# Editing a nanobody against a Bacillaceae tRNA methyltransferase

Target, a Bacillaceae tRNA methyltransferase or possibly one domain of it: MNLIKSVINNKINNITADELMKYAQQYSISLTNNEAVNIAGVLKGKKYDVFNDSERSVIIREISKIAGVKTAKEVNRLFLNLTRFG

Starting nanobody: QVQLQESGGGLVQAGGSLRLSCATSTHLAHLNAVAWFRQAPGKEREFVAVLHLFVDYTDYANSVKNRFTISRDNAKNTVYLQMNSLKPEDTAVYYCAAVSRVVGGRRPEDYDNWGQGTQVTVSS

Predicted starting complex, target first:
Amino acid sequence: MNLIKSVINNKINNITADELMKYAQQYSISLTNNEAVNIAGVLKGKKYDVFNDSERSVIIREISKIAGVKTAKEVNRLFLNLTRFG
Amino acid sequence: QVQLQESGGGLVQAGGSLRLSCATSTHLAHLNAVAWFRQAPGKEREFVAVLHLFVDYTDYANSVKNRFTISRDNAKNTVYLQMNSLKPEDTAVYYCAAVSRVVGGRRPEDYDNWGQGTQVTVSS
């Protein structure tokens, strides 16, 4: 239970551009390679907790700046689905 | 509504192996977790294994750890449970379960879609 939160946070905070493109294709999210590189750079080393509403909102704002509002909304929906416990 | 169908159950001698399949009616990317539970007659449904599909994280009940392996095939929308070194106490109906909107865990209440079950019988 707590281990899965740690695994998810670690994945998000260490995600590579190649992994982002794989996830975008898998989840049908619009994302270019250049956007993926920029997003990966913003996330690396920040130690975000995606289960914290304020920190998740910071991530989504950064994605909106890089890839636009539509992509950010799609990522937000995915994050909410991943982080709910009932 | 996600439909789940188990297959691969049967009768096997102790020490033997079986592979269970859980076919889903949806792409696995639409699910957060798929888990296996089992229920022996007169007992509560107990957790066996879970696969968290976003990160490929797996968790196992202590009683099956190192003997059972959960895995997936995205092209076939199918999750597997490979069961090795089977023991008579593994005899049960095995159910797959899935959830799309929450992080799944070890509790049956975490899952909102269930298969019909497949019988596994391990003889001594």

The site is largely helical and hydrophobic, including the target's Ile4, Val7, Ile8, Ile12, Tyr23, Tyr27 and Leu82. The nanobody starts with CDR2 against these residues, CDR1 beside the target's Gln26 and Asn81, and CDR3 along its tail, Thr83 to Gly86. Numbering is sequential along each chain, with no antibody scheme.

All structures and binding outcomes here are computed predictions, untested by experiment.

## The hydrophobic patch and the target's tail

Trial 1 combines Phe54→Met, Val55→Tyr and Arg101→Thr, and predicted binding is greatly reduced. Originally, Phe54 in CDR2 rests against the target's Ile12, Tyr23, Tyr27 and Leu82, and Val55 against its Val7, Ile8 and Lys11. The variant has no reliable pose, so its contacts cannot be compared.

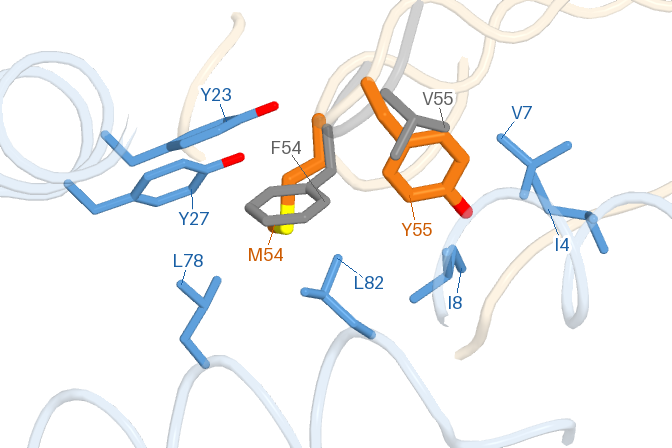
Phe54→Met and Val55→Tyr overlaid on the earlier pose near Ile8, Tyr23 and Leu82, with old side chains gray, new ones orange and target residues blue. Throughout, dashed lines are the polar contacts of just the one model drawn; the discussion ignores those that don't recur across predictions.

Trial 2 makes Arg101→Asp and Gly104→Asp in CDR3, and predicted binding is improved. Arg101 only grazes the target's Asn81 and Arg84, whereas Asp101 lies against its Phe85 and hydrogen-bonds to its Gly86 backbone. Asp104 has no steady partner. The binder's Val103 loses its backbone bond to the target's Arg84, but Phe54 and Val102 both reach the target's Ile8. Removing a positive charge near Arg84 may help, though the edits are not separated. Both carry forward.

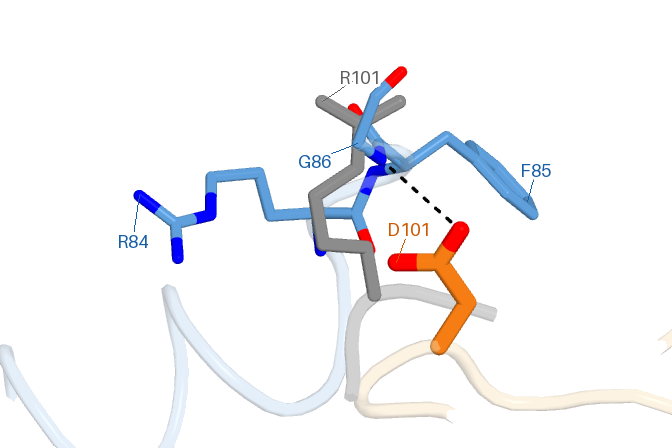
Arg101→Asp beside the target's Arg84, Phe85 and Gly86, with the old binder overlaid on the new pose.

Trial 3, Asp101→Pro alone, is predicted to strengthen binding. Position 101 trades its contacts with the target's Phe85 and Gly86 for packing against Arg84, and the binder's Val102 gains a backbone-to-backbone hydrogen bond with the target's Leu82. The benefit plausibly comes from a better-seated loop. This becomes the best design so far.

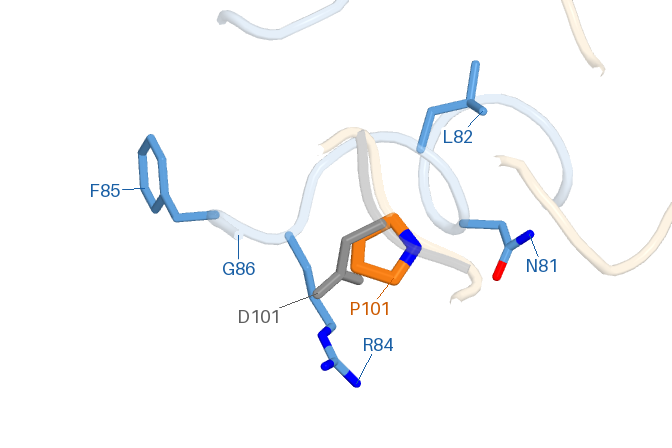
Asp101→Pro near the target's Leu82, Arg84 and Phe85.

In trial 4, Asn32→Thr, Val102→Gly and Val103→Tyr are predicted to be very harmful, and no dependable pose emerges. Before the edits, Asn32 in CDR1 touches the target's Leu82, Val102 contacts its Ile4, Phe51 and Leu82, and Val103 is peripheral. Glycine removes a hydrophobic side chain and loosens the backbone, making it a reasonable but unproven suspect.

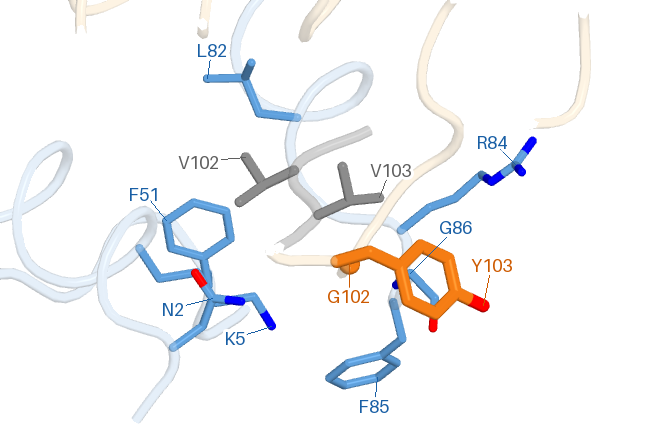
Val102→Gly and Val103→Tyr overlaid on the earlier pose near the target's Asn2, Phe51 and Leu82.

## CDR2 and its neighbouring loops

Trial 5 pairs Phe54→Tyr with Val55→Ala, and predicted binding is sharply reduced. In the best design so far, Phe54 is surrounded by the target's Ile8, Ile12, Tyr23, Tyr27, Leu78 and Leu82, and its backbone hydrogen-bonds to Tyr23. A hydroxyl may be costly in this greasy pocket, while alanine offers less surface to the target's Val7 and Ile8. The variant's placement is too uncertain to check either idea.

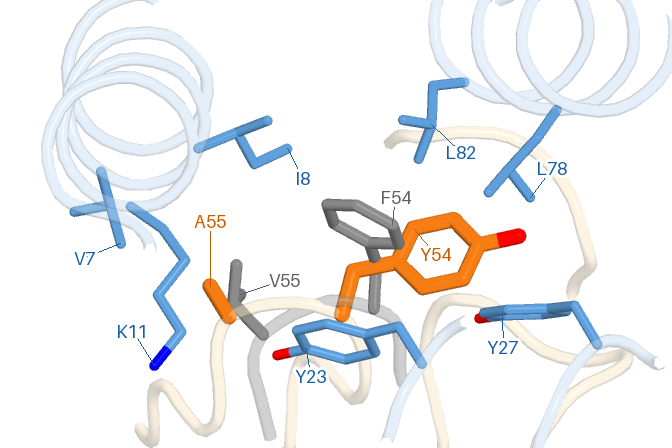
Phe54→Tyr and Val55→Ala near the target's Val7, Ile8, Tyr23 and Leu82.

Trial 6, with Ala29→Pro, Phe54→Ala and Pro101→Glu, is predicted to be strongly deleterious. Ala54 retains the backbone bond to the target's Tyr23 but none of the ring's packing. The pose shifts, and Val102's backbone bond moves from the target's Leu82 to Arg84. Pro29 adds a backbone bond to the target's Tyr27 and Glu101 spreads along the tail, but these apparently cannot offset an emptied pocket.

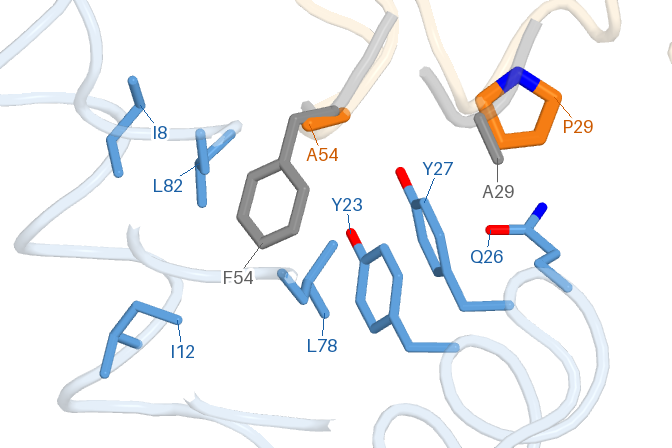
Phe54→Ala and Ala29→Pro near the target's Ile12, Tyr23, Gln26 and Tyr27.

Trial 7 introduces Phe54→Tyr, Val55→Ile and Ser100→Asp, which are predicted to weaken binding greatly. The pose shifts, leaving Tyr54 against only the target's Tyr27, Asn81 and Leu82, while Ile55 takes over the backbone bond to Tyr23. Asp100 in CDR3 forms a salt bridge with the target's Arg84, where serine only brushed Asn81. An exposed ion pair seems a poor exchange for a buried ring.

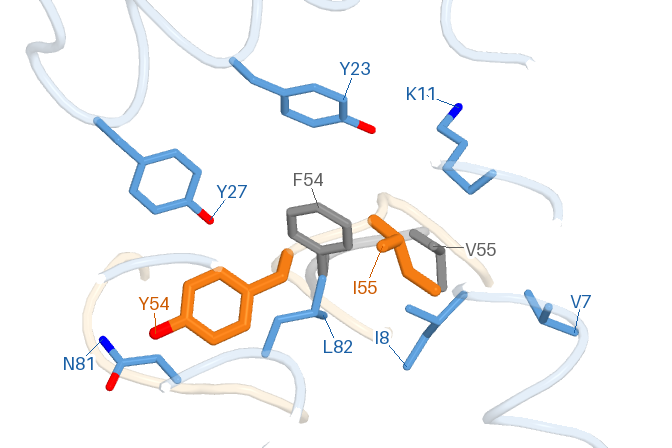
Phe54→Tyr and Val55→Ile near the target's Ile8, Tyr23, Tyr27 and Leu82.

For trial 8, the edits are Asn32→Phe, Ser100→Ala and Val103→Gly, and predicted binding is much reduced. Phe32 reaches the target's Leu78 and Asn81 as well as Leu82, while positions 100 and 103 contribute little before or after. However, the binder's Val102 loses the target's Ile4 and Leu82, backbone bond included. The added bulk in CDR1 may displace CDR3.

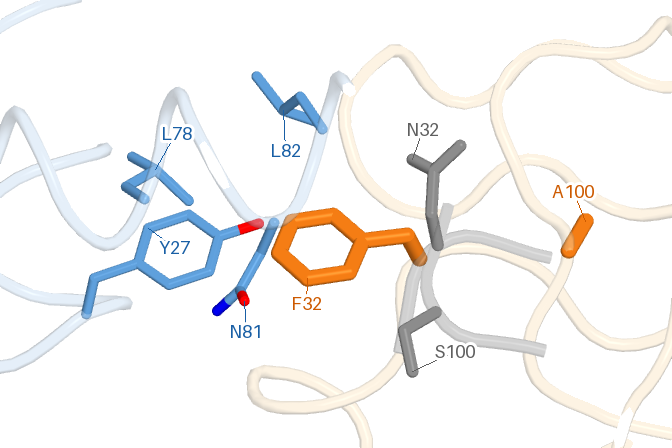
Asn32→Phe and Ser100→Ala near the target's Leu78, Asn81 and Leu82.

Trial 9 applies Phe54→Met and Val55→Tyr, and the pair is predicted to be very harmful. As in trial 1, no reliable pose forms, this time with position 101 untouched. Flexible methionine may fill the pocket less well than a flat ring, or tyrosine may crowd the target's Val7 and Ile8.

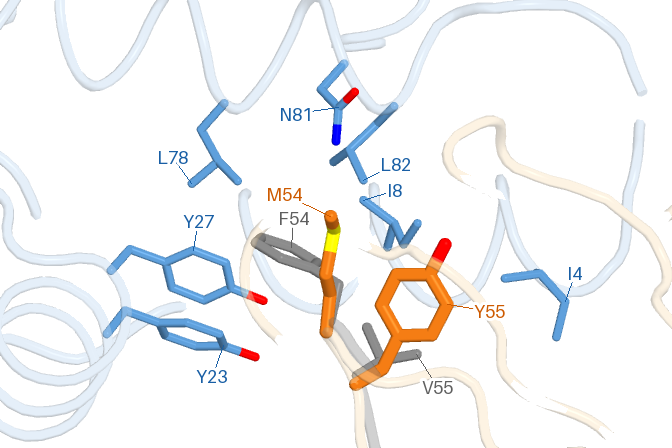
Phe54→Met and Val55→Tyr overlaid on the earlier pose near the target's Ile8, Tyr23 and Leu82.

Trial 10 brings together Phe54→Leu, Val55→Thr and Asp112→Tyr, and is predicted to weaken binding severely. The complex cannot be placed with confidence. Asp112 in CDR3 only skims the target's Arg84, so suspicion falls more on CDR2, where the pocket residue shrinks and threonine brings a hydroxyl to a nonpolar surface.

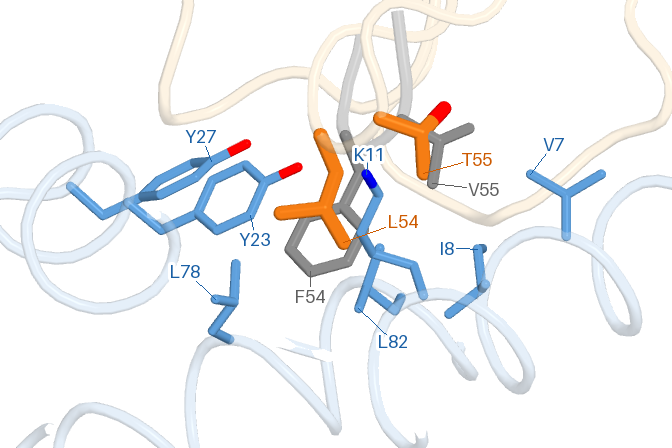
Phe54→Leu and Val55→Thr near the target's Val7, Ile8, Tyr23 and Leu78.

## The pocket and the surface around Leu82

In trial 11, Phe54→Trp, Pro101→Asn and Val102→Tyr are predicted to be highly deleterious. Trp54 gains the target's Lys11 but loses Ile8 and Leu78, and Asn101 moves from the target's Arg84 to Gly86. Tyr102 touches more of the target than valine does, with backbone bonds to Asn81 and Arg84 replacing the one to Leu82. Broader contact need not mean better fit, and either large ring could be responsible.

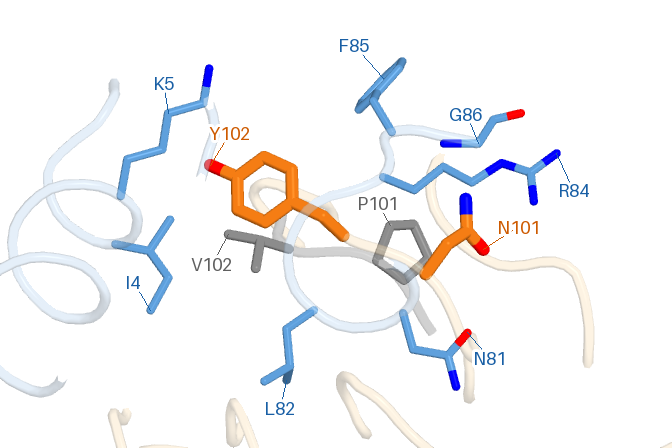
Val102→Tyr and Pro101→Asn near the target's Ile4, Asn81, Leu82 and Arg84.

Trial 12 makes only Phe54→Leu, and predicted binding is greatly reduced. Leucine keeps the target's Ile8, Tyr23, Tyr27 and Leu82, along with the backbone bond, but no longer reaches Ile12 or Leu78. Since the edit stands alone, it suggests that hydrophobicity is not enough: the pocket seems to need phenylalanine's reach and flat shape.

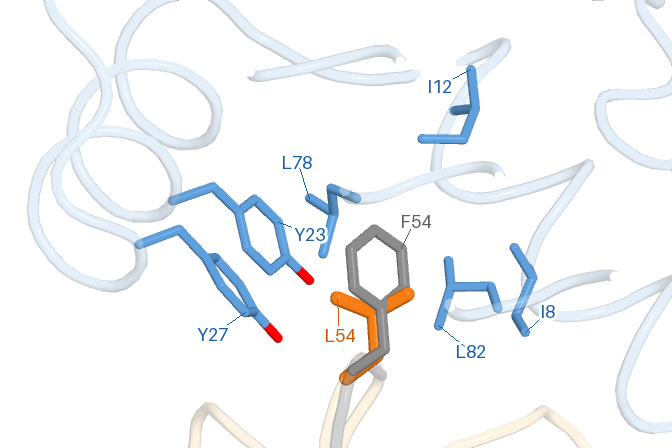
Phe54→Leu among the target's Ile8, Ile12, Tyr23, Tyr27, Leu78 and Leu82.

Trial 13, Val102→Arg, is predicted to weaken binding dramatically. Arginine abandons the target's Ile4, Phe51 and Leu82, loses the backbone bond, and contacts only Arg84. The binder's Phe54 also lets go of the target's Ile8. A long, charged side chain probably cannot settle into the nonpolar niche that valine occupies.

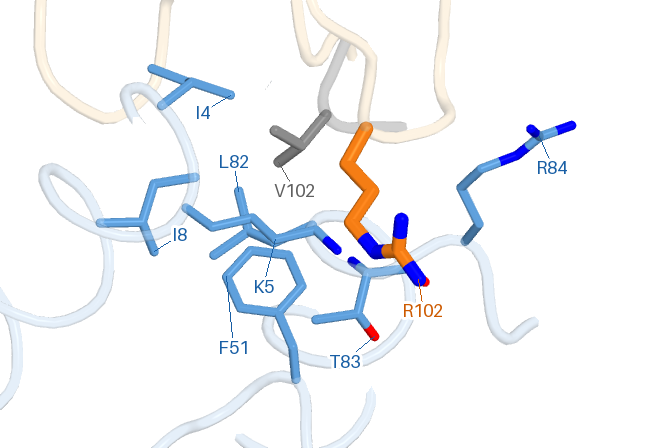
Val102→Arg near the target's Ile4, Phe51, Leu82 and Arg84.

With Leu53→Trp and Phe54→Arg in trial 14, predicted binding is severely reduced, and there is no trustworthy pose. Leu53 in CDR2 only brushes the target's Gln26 and Tyr27. Arginine at 54 would have to bury a charge in the hydrophobic pocket, which seems the likelier problem, although tryptophan's bulk may contribute.

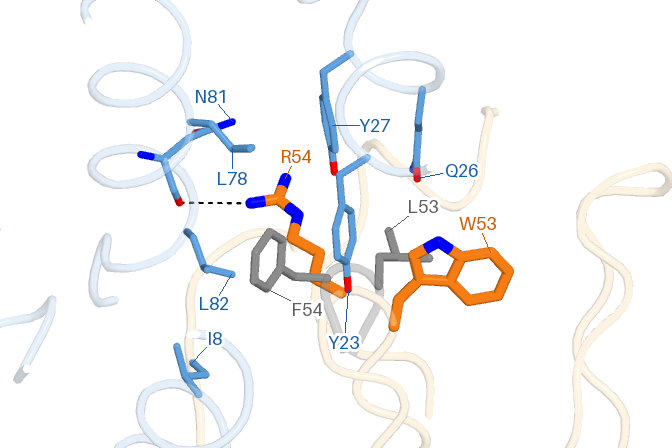
Phe54→Arg and Leu53→Trp near the target's Tyr23, Gln26, Tyr27 and Leu82.

Trial 15 isolates Asn32→Phe, which is predicted to be very harmful. Asparagine sits against the target's Leu82, but phenylalanine yields no credible pose. Read alongside trial 8, this suggests there is little room for a ring here, even beside a hydrophobic partner.

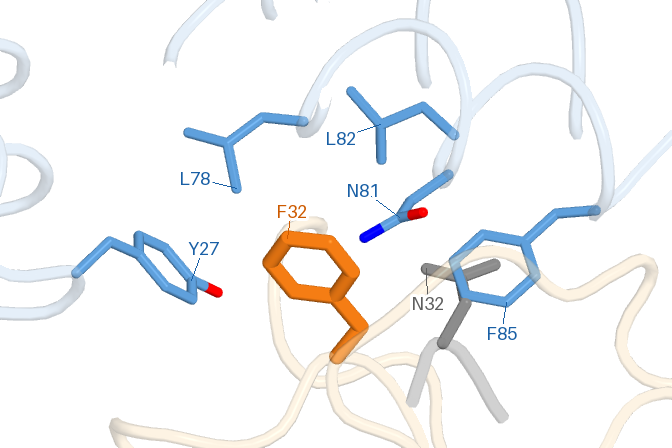
Asn32→Phe near the target's Tyr27, Leu78, Asn81 and Leu82.

Trial 16 combines Leu53→Ser, Phe54→Leu and Val55→Ala, and predicted binding is heavily reduced. Ser53 stays marginal, Leu54 misses the target's Ile12, Tyr27 and Leu78, and Ala55 only grazes the Val7 and Ile8 that valine covers. Shrinking these side chains probably leaves the patch underfilled, consistent with trial 12.

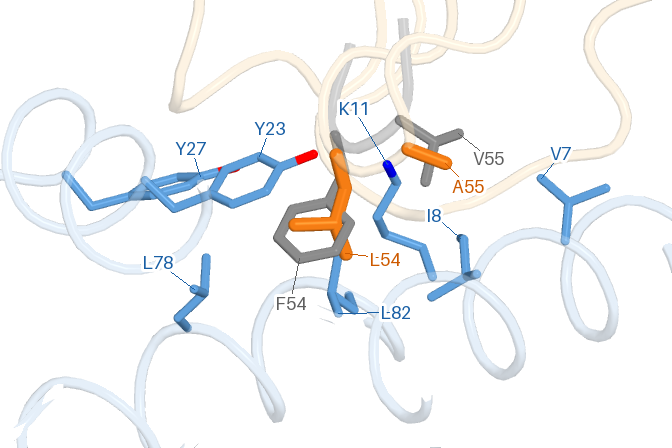
Phe54→Leu and Val55→Ala near the target's Val7, Ile8, Tyr27 and Leu78.

## The rim of the interface

Trial 17 makes Ala29→Thr, Tyr57→Leu and Pro101→His, and the set is predicted to be beneficial. Thr29 in CDR1 adds the target's Gln26 to alanine's contact with Tyr27. Leu57 in CDR2 only skims the target's Ile4, which tyrosine packs against, and His101 leans on the target's Arg84 as proline does. Wider rim packing may help, but these small changes do not single out a cause. All three edits enter the best design so far.

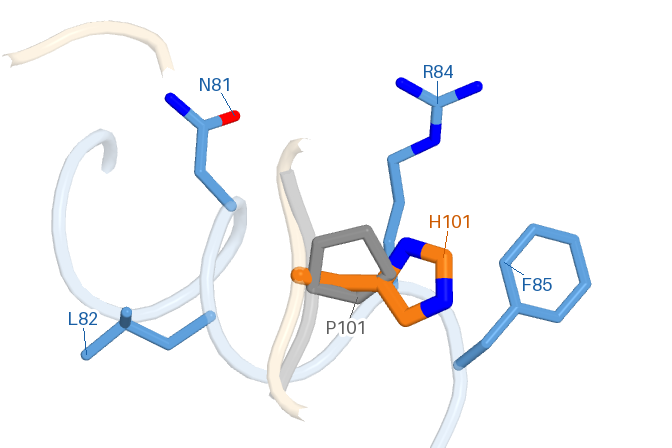
Pro101→His near the target's Asn81, Leu82, Arg84 and Phe85.

Trial 18 pairs Thr29→Ile with Asp104→Ser and is predicted to be strongly deleterious. Ile29 keeps the target's Gln26 and Tyr27 and adds a backbone bond to Tyr27, while position 104 stays marginal. The binder's Phe54, however, loses its packing on the target's Tyr27 and its bond to Tyr23, and Asn32 loses the target's Leu82. A rim edit may thus disturb the core, though which edit does so is unresolved.

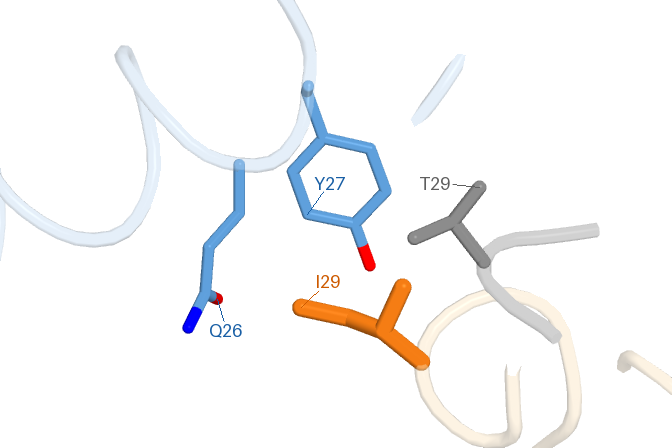
Thr29→Ile beside the target's Gln26 and Tyr27.

Trial 19, Val103→Lys, is predicted to weaken binding. Both side chains only graze the target's Asn2 and Ile4, so the contacts do not explain the loss.

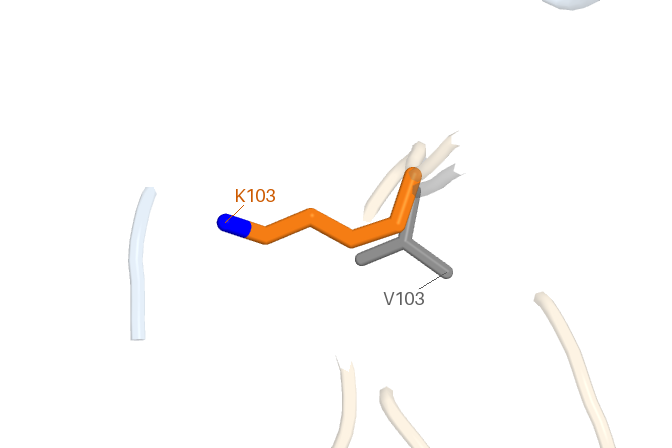
Val103→Lys, with no target residue close enough to be drawn.

## What this target wants from a binder

The best design overall comes from trial 17. It differs from the start by Ala29→Thr, Tyr57→Leu, Arg101→His and Gly104→Asp, and its predicted binding is greatly improved, with a confidently modelled interface.

Final nanobody: QVQLQESGGGLVQAGGSLRLSCATSTHLTHLNAVAWFRQAPGKEREFVAVLHLFVDLTDYANSVKNRFTISRDNAKNTVYLQMNSLKPEDTAVYYCAAVSHVVDGRRPEDYDNWGQGTQVTVSS

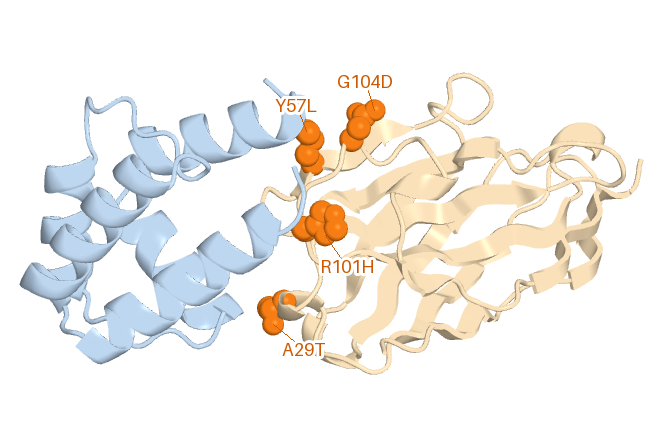
The final complex, with the target pale blue, the binder pale orange and side chains that differ from the start as orange spheres.

The predictions favor two hydrophobic anchors on the binder. Phe54 fills the pocket formed by the target's Ile8, Ile12, Tyr23, Tyr27, Leu78 and Leu82, and even leucine is a poor substitute. Compact, nonpolar Val102 meets the target's Ile4, Lys5, Phe51 and Leu82. Each also makes a backbone hydrogen bond, to Tyr23 and Leu82 respectively.

Around the anchors, the predictions favor a modest side chain such as asparagine at 32. They are also consistent with keeping Val55 against the target's Val7 and Ile8, although it is never edited alone, and His52 against Ile4, which is never edited. Position 101 is more adaptable, accepting proline or histidine against the target's Arg84, and threonine at 29 fits beside its Gln26 and Tyr27.

The predictions argue against replacing Phe54, and against arginine at 102, phenylalanine at 32 and lysine at 103. Extra contacts at the rim appear worthwhile only while both anchors stay seated.